# Reading a nanobody interface, change by change

An aspartate, its negative charge set beside an oily methionine, sits in one helix of our target, a helix-hairpin-helix domain-containing protein from Listeria.

Target sequence: MLTNLILLPGIGKKMVLMIIEIGIEEVADLWGRNPLVLYEDTCDMRGERMDPCVLYTYRCAVYVAETDVAEQVVE

Starting nanobody: DVQLVESGGGVVQPGGSLRLSCVASGYTSSIFTMGWYRQAPGKEREKVAHIVSNGNTYYADSAKGRFTISRDESKNTVYLQMNSLRPEDTAAYYCRAKIRGTGYEYWGQGTLVTVSS

Computed backbone of the complex, before any changes:
Amino acid sequence: MLTNLILLPGIGKKMVLMIIEIGIEEVADLWGRNPLVLYEDTCDMRGERMDPCVLYTYRCAVYVAETDVAEQVVE
Amino acid sequence: DVQLVESGGGVVQPGGSLRLSCVASGYTSSIFTMGWYRQAPGKEREKVAHIVSNGNTYYADSAKGRFTISRDESKNTVYLQMNSLRPEDTAAYYCRAKIRGTGYEYWGQGTLVTVSS
């Protein structure tokens, strides 16, 4: 199954799998999500407190998802 | 809304066993995790165990080897089997359910467990 999540900056295959585990399948699913909630869901799924870089990655991923729509409006 | 009802608490001697139950009702299809927390008088609430929608289970260090979390076939009821109970396990035990992706969580009213001679 192909997903555009891999195109997000700083997101490799391992992070894509973590994101899919919490119910996010594509970049568009990130729009409007709270990065802290996504981080906490990942921690619960994995049974451990994840490295803070995971939270920062979710913050960046949500920002990119939300700005893609804004960039398209320029037309 | 989700409602959680705990049962199974009581008074037991050290070394004894209890089985706690938590029944979820209402809008349960979005529940991502269910688990057990406890709070002793004058202490902060702490995680004991949780079970995730995929069936994986996780335990606090204090519970490992003595407590087992499980879920029935309907997935609306979770259990905490507590063995080899110690006085320090005395607390109010609370069931928690967390809703996928929202940050919303629901708590039961708690069931008291007292371990004393």
């Amino acid at each position: 199954m192909l997903t555009n999540l891999i195109l997000l900056p700083g997101i490799g295959k391992k992070m894509v799998l973590m994101i899919i585990e919490i119910g996010i399948e594509e970049v568009a699913d990130l729009w409007g999500r709270n990065p802290l909630v996504l981080y906490e869901d990942t921690c619960d799924m994995r049974g451990e407190r994840m490295d803070p870089c995971v939270l920062y990655t979710y913050r960046c991923a949500v920002y990119v998802a939300e700005t893609d729509v804004a960039e398209q409006v320029v037309e | 809304d989700v409602q959680l009802v705990e049962s199974g608490g009581g008074v037991v001697q050290p070394g004894g066993s209890l089985r706690l139950s938590c029944v979820a009702s209402g809008y349960t299809s979005s529940i991502f995790t269910m688990g057990w927390y406890r709070q002793a008088p004058g202490k902060e609430r702490e995680k004991v165990a949780h079970i995730v929608s995929n069936g994986n289970t996780y335990y606090a260090d204090s519970a490992k080897g003595r407590f087992t979390i499980s879920r029935d076939e309907s997935k609306n009821t979770v259990y905490l089997q507590m063995n080899s109970l110690r006085p320090e396990d005395t607390a109010a035990y609370y069931c928690r359910a967390k809703i996928r992706g929202t940050g919303y969580e629901y708590w039961g009213q708690g069931t008291l467990v007292t371990v004393s001679s």

Every structure here is computed, and every verdict on binding rests on those models rather than on measurement. Numbering runs sequentially along each chain, without an antibody scheme. Changes are always to the nanobody, in its binding loops CDR1 to CDR3. Each variant is compared with the working design, the best so far, which at first has no reliable pose on the target.

## Variant 1

Would isoleucine in place of Val52 and glycine in place of Tyr58, both in CDR2, be a step backward? Neither old residue has known contacts.

Prediction: Yes, binding worsens. Position 52 gains a little bulk and position 58 loses its ring, but no dependable pose explains the decline.

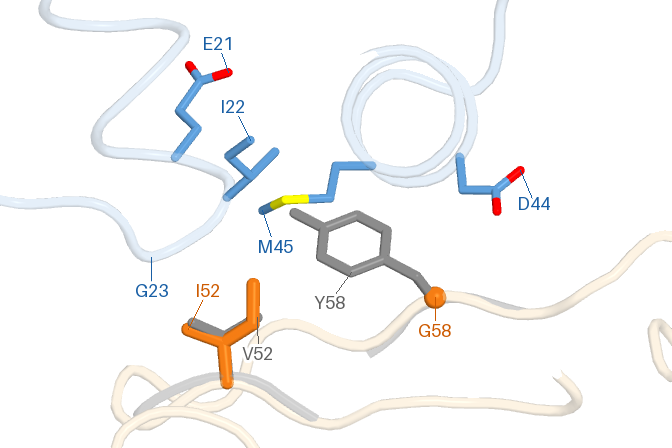
Ile52 and Gly58 near target Ile22, Asp44 and Met45, with old side chains gray, new ones orange and the target blue. In every panel, a dashed line is a polar contact in that particular model; the discussion ignores those that don't recur across predictions.

## Variant 2

Is the variant with leucine in place of Val52 and tryptophan in place of CDR3's Arg100 a poorer predicted binder?

Prediction: Yes, a poorer binder. It trades a positive charge for a large ring, and its placement remains uncertain.

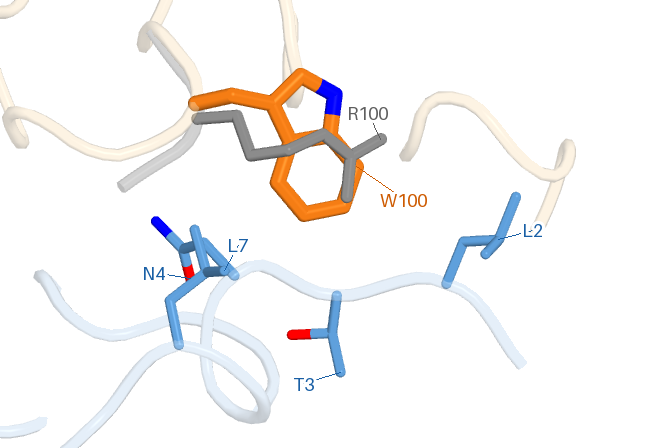
Tryptophan in place of Arg100, with target Leu2, Thr3, Asn4 and Leu7.

## Variant 3

Do methionine in place of Tyr58 and glutamine in place of CDR3's Gly101 cost any modelled binding?

Prediction: No cost; binding holds about level. These flexible side chains bring no settled pose, so the working design stays.

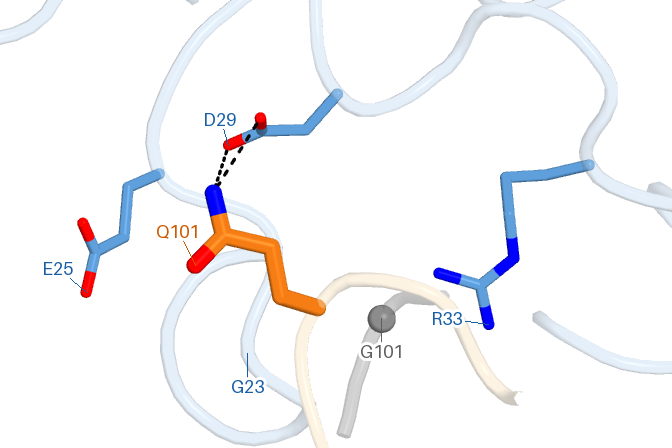
Glutamine in place of Gly101, with target Gly23, Glu25, Asp29 and Arg33.

## Variant 4

Would tryptophan in place of Tyr58 and histidine in place of Arg100 set the binder back?

Prediction: Yes, binding weakens. Histidine is shorter than arginine and usually neutral, but without trustworthy contacts neither change can be blamed.

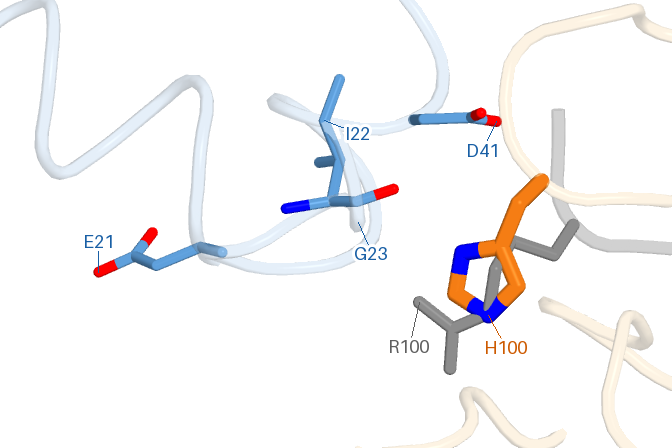
Histidine in place of Arg100, with target Glu21, Ile22, Gly23 and Asp41.

## Variant 5

With aspartate in place of CDR2's Asn54 and arginine in place of CDR3's Gly103, is this a poorer predicted binder?

Prediction: Yes, a poorer one. Adding a charge to each loop leaves the pose unresolved.

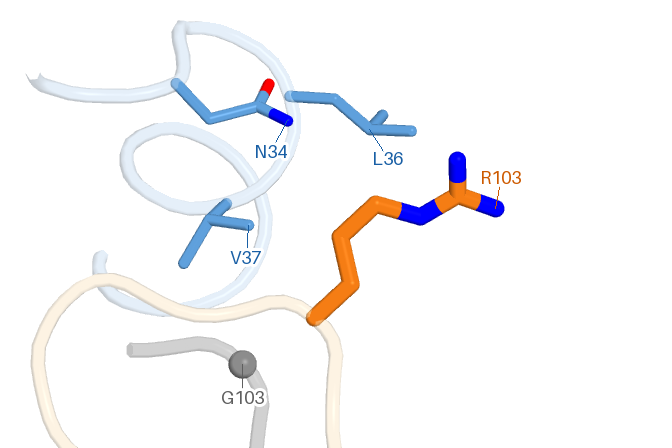
Arginine in place of Gly103, with target Asn34, Leu36 and Val37.

## Variant 6

Is there a modelled cost to tyrosine in place of CDR1's Phe32 and glycine in place of Tyr58?

Prediction: Yes, binding is lost, and no firm pose emerges. Both variants with Gly58 fare worse, though neither tests it alone.

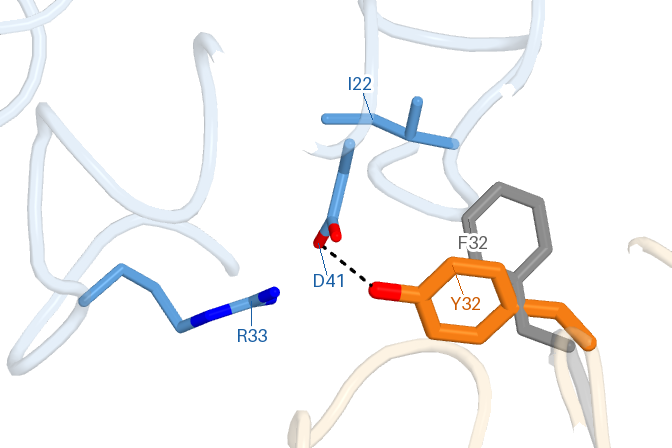
Tyrosine in place of Phe32, with target Ile22, Arg33 and Asp41.

## Variant 7

Would leucine in place of Tyr58 and arginine in place of CDR3's Lys98 be a step backward?

Prediction: Yes, binding worsens. Position 58 stays hydrophobic and position 98 stays positive, yet no reliable interface forms.

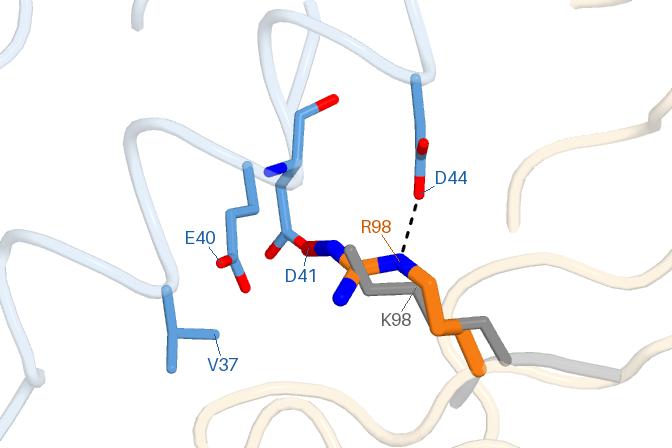
Arginine in place of Lys98, with target Val37, Glu40, Asp41 and Asp44.

## Variant 8

Do glycine in place of Lys98 and glutamate in place of Gly103 make a poorer predicted binder?

Prediction: Yes, a poorer binder. A more negative CDR3 may suit this acid-rich target badly, though no secure pose confirms that.

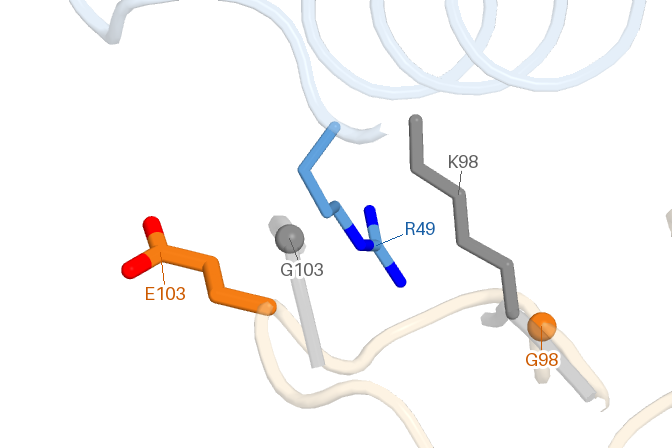
Glycine in place of Lys98 and glutamate in place of Gly103, with target Arg49.

## Variant 9

Do lysine in place of Phe32 and valine in place of Arg100 cost anything in computed binding?

Prediction: Yes, binding drops. CDR1 loses a ring and a positive charge moves between loops, but the contacts remain unknown.

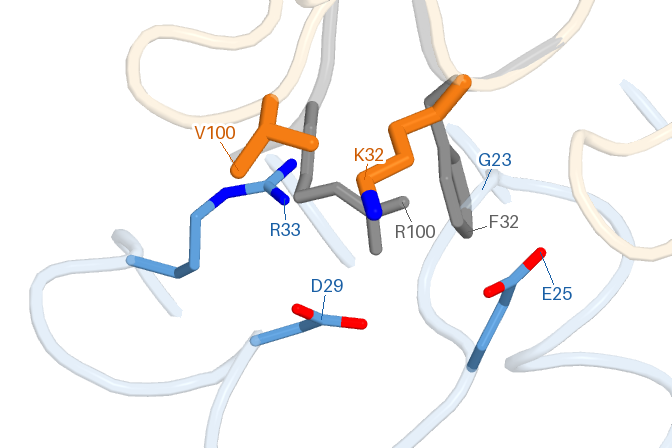
Lysine in place of Phe32 and valine in place of Arg100, with target Gly23, Glu25, Asp29 and Arg33.

## Variant 10

Would arginine in place of Lys98 and leucine in place of Gly101 set the binder back? Neither old residue has known contacts.

Prediction: No, a large step forward, and this becomes the working design. A credible pose appears. Arg98 forms salt bridges with the target's Asp41 and Asp44 and a hydrogen bond to its Val37 backbone. Leu101 rests against the target's Ile22, Ile24 and Arg33, while its backbone hydrogen-bonds to Asp41.

Matching charge to acids and a hydrocarbon side chain to an oily patch plausibly anchors CDR3. Neither change is tested alone, and Arg98 was not enough alongside Leu58 in variant 7.

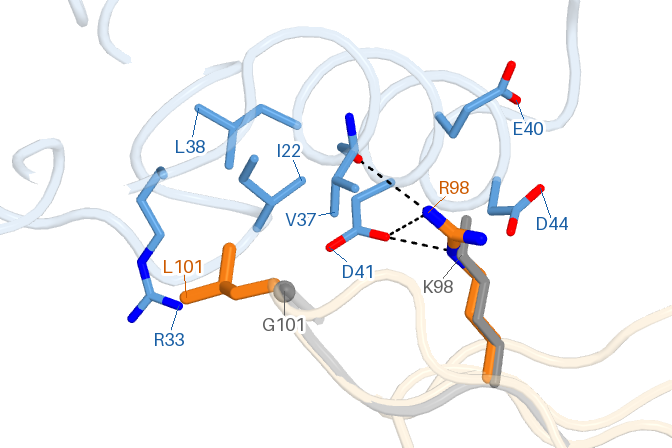
Arg98 and Leu101, replacing lysine and glycine, with target Ile22, Arg33, Val37, Asp41 and Asp44.

## Variant 11

Is the variant with serine in place of Thr33 and valine in place of Thr102 a poorer predicted binder? Thr33, in CDR1, lies against the target's Asp44; Thr102, in CDR3, grazes its Val37.

Prediction: Yes, a poorer binder. Ser33 hydrogen-bonds to Asp44, and Val102 only brushes the target's Arg33 and Val37. The binder's Arg100 loses its hydrogen bond to the target's Ile22 backbone, which may offset the new bond.

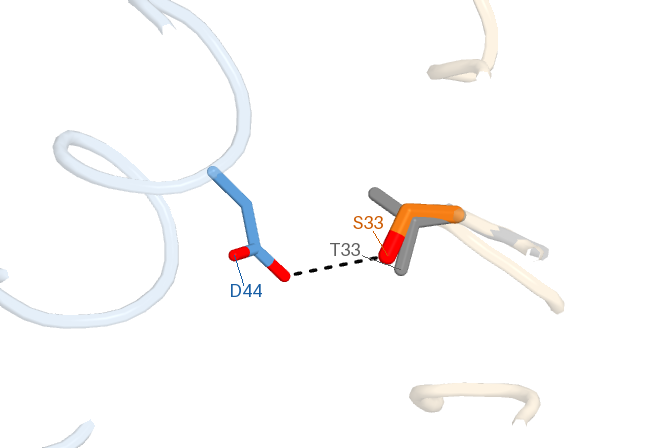
Serine in place of Thr33, with target Asp44.

## Variant 12

Do tyrosine in place of Phe32 and proline in place of Leu101 cost any modelled binding? Phe32 presses on the target's Asp41 and Met45; Leu101 covers its Ile22, Ile24 and Arg33 and bonds through the backbone to Asp41.

Prediction: Yes, a great deal is lost, along with any reliable pose. Proline has no backbone NH to donate and restricts the loop's shape, so it may undo that anchor. Tyrosine's added hydroxyl could also contribute.

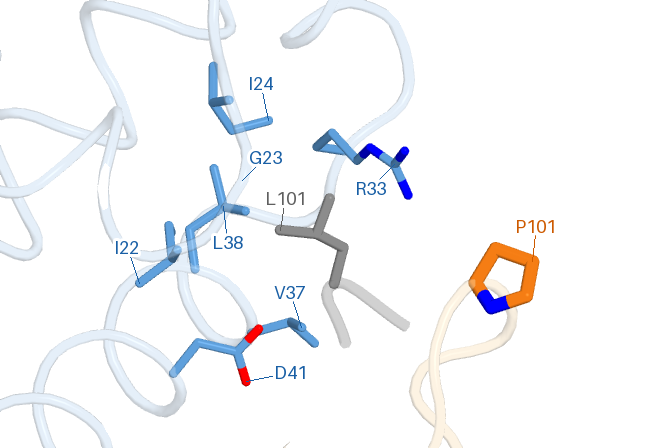
Proline in place of Leu101, with target Ile22, Ile24, Arg33 and Asp41.

## Variant 13

Would alanine in place of CDR2's Thr57 and valine in place of CDR3's Tyr104 be a step backward? Neither old residue consistently touches the target.

Prediction: No, a step forward, and both changes carry into the working design. The new residues make no lasting contact either, so contacts do not explain the gain. An effect on loop shape is possible.

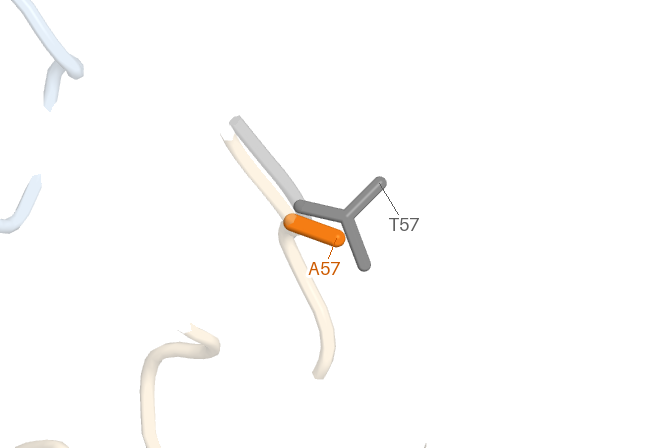
Alanine in place of Thr57, with no target residue close enough to draw.

## Variant 14

On this updated design, do serine in place of Thr33 and valine in place of Thr102 make a poorer predicted binder? Thr33 leans on the target's Asp44, and Thr102 skims its Arg33 and Val37.

Prediction: Yes, a poorer one again. Val102 keeps the same faint contacts. The target's Asp44 gains a hydrogen bond from Ser33, packing from Phe32 and a salt bridge from Arg96, but loses its bridge to Arg98. Phe32 also leaves the target's Ile22, and Leu101 loses a backbone hydrogen bond to the target's Arg33. The losses may outweigh the gains.

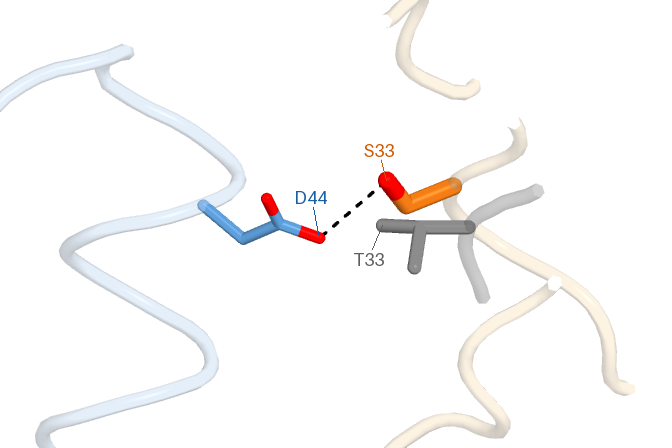
Serine in place of Thr33, beside target Asp44.

## Variant 15

Is there a computed cost to serine in place of Thr33 and arginine in place of CDR3's Ile99? Thr33 sits against the target's Asp44, while Ile99 has no regular contact.

Prediction: No, it gains binding and becomes the working design. Ser33 and His50 hydrogen-bond to Asp44, Arg96 forms a salt bridge with it, and Phe32 packs against it. Phe32 leaves the target's Ile22, and Arg98 gives up its bonds to the target's Asp44 and Val37.

Arg99 only grazes the target's Asp41, though its charge may suit the acidic helix. Ser33 fares worse twice with Val102, so its hydrogen bond alone does not guarantee a gain.

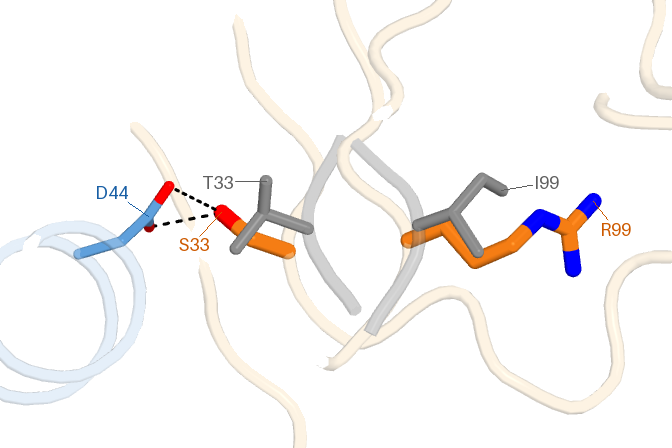
Serine in place of Thr33 and arginine in place of Ile99, with target Asp44.

## Variant 16

Would tyrosine in place of Leu101 and methionine in place of Gly103 set the binder back? Leu101 contacts the target's Ile22, Ile24, Arg33 and Asp41; Gly103 lightly touches its Val37.

Prediction: Yes, binding worsens sharply. Tyr101 keeps those contacts, reaches the target's Leu38 and hydrogen-bonds to its Ile22 and Gly23 backbone. Met103 lies against the target's Val37 and Glu40, and Arg98 gains bonds to Glu40's backbone and Asp44. However, Ser33, His50 and Arg96 all lose their bonds to Asp44. The added bulk may shift the binder enough to break that network.

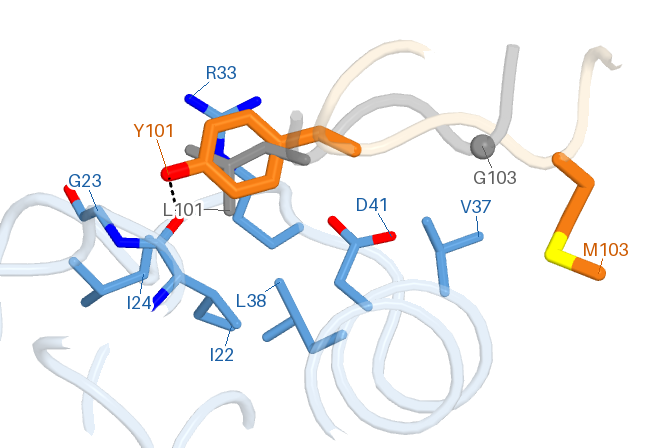
Tyr101 and Met103, replacing leucine and glycine, with target Ile22, Gly23, Val37, Leu38 and Asp41.

## What this target wants

Variant 15 is the best overall, with a confidently modelled interface and far better predicted binding than the start. It carries Ser33, Ala57, Arg98, Arg99, Leu101 and Val104.

Final sequence: DVQLVESGGGVVQPGGSLRLSCVASGYTSSIFSMGWYRQAPGKEREKVAHIVSNGNAYYADSAKGRFTISRDESKNTVYLQMNSLRPEDTAAYYCRARRRLTGVEYWGQGTLVTVSS

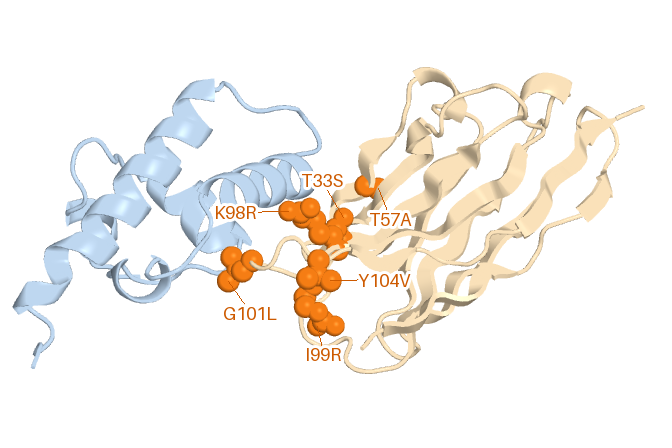
The whole final complex, target pale blue and nanobody pale orange, with side chains that differ from the start as orange spheres.

The predictions favor positive charges and hydrogen-bond donors facing the target's acidic helix. The binder's Ser33, His50 and Arg96 converge on Asp44, while Arg98 pairs with Glu40 and Asp41.

They also favor hydrophobic side chains on either side. The binder's Phe32, Val52 and Tyr58 surround the target's Met45, with Tyr58 also bonding to its backbone and reaching Arg46 and Gly47. Position 101 suits a medium-sized leucine against the target's Ile22, Ile24 and Arg33, with its backbone free to bond to Asp41. Next door, Arg100 holds the Ile22 backbone.

Though changes come only in pairs, the predictions argue against proline at 101, added bulk at 101 and 103 together, valine at 102, and replacing Phe32 or Arg100. Above all, they disfavor new contacts that come at the expense of the network around the target's Asp44.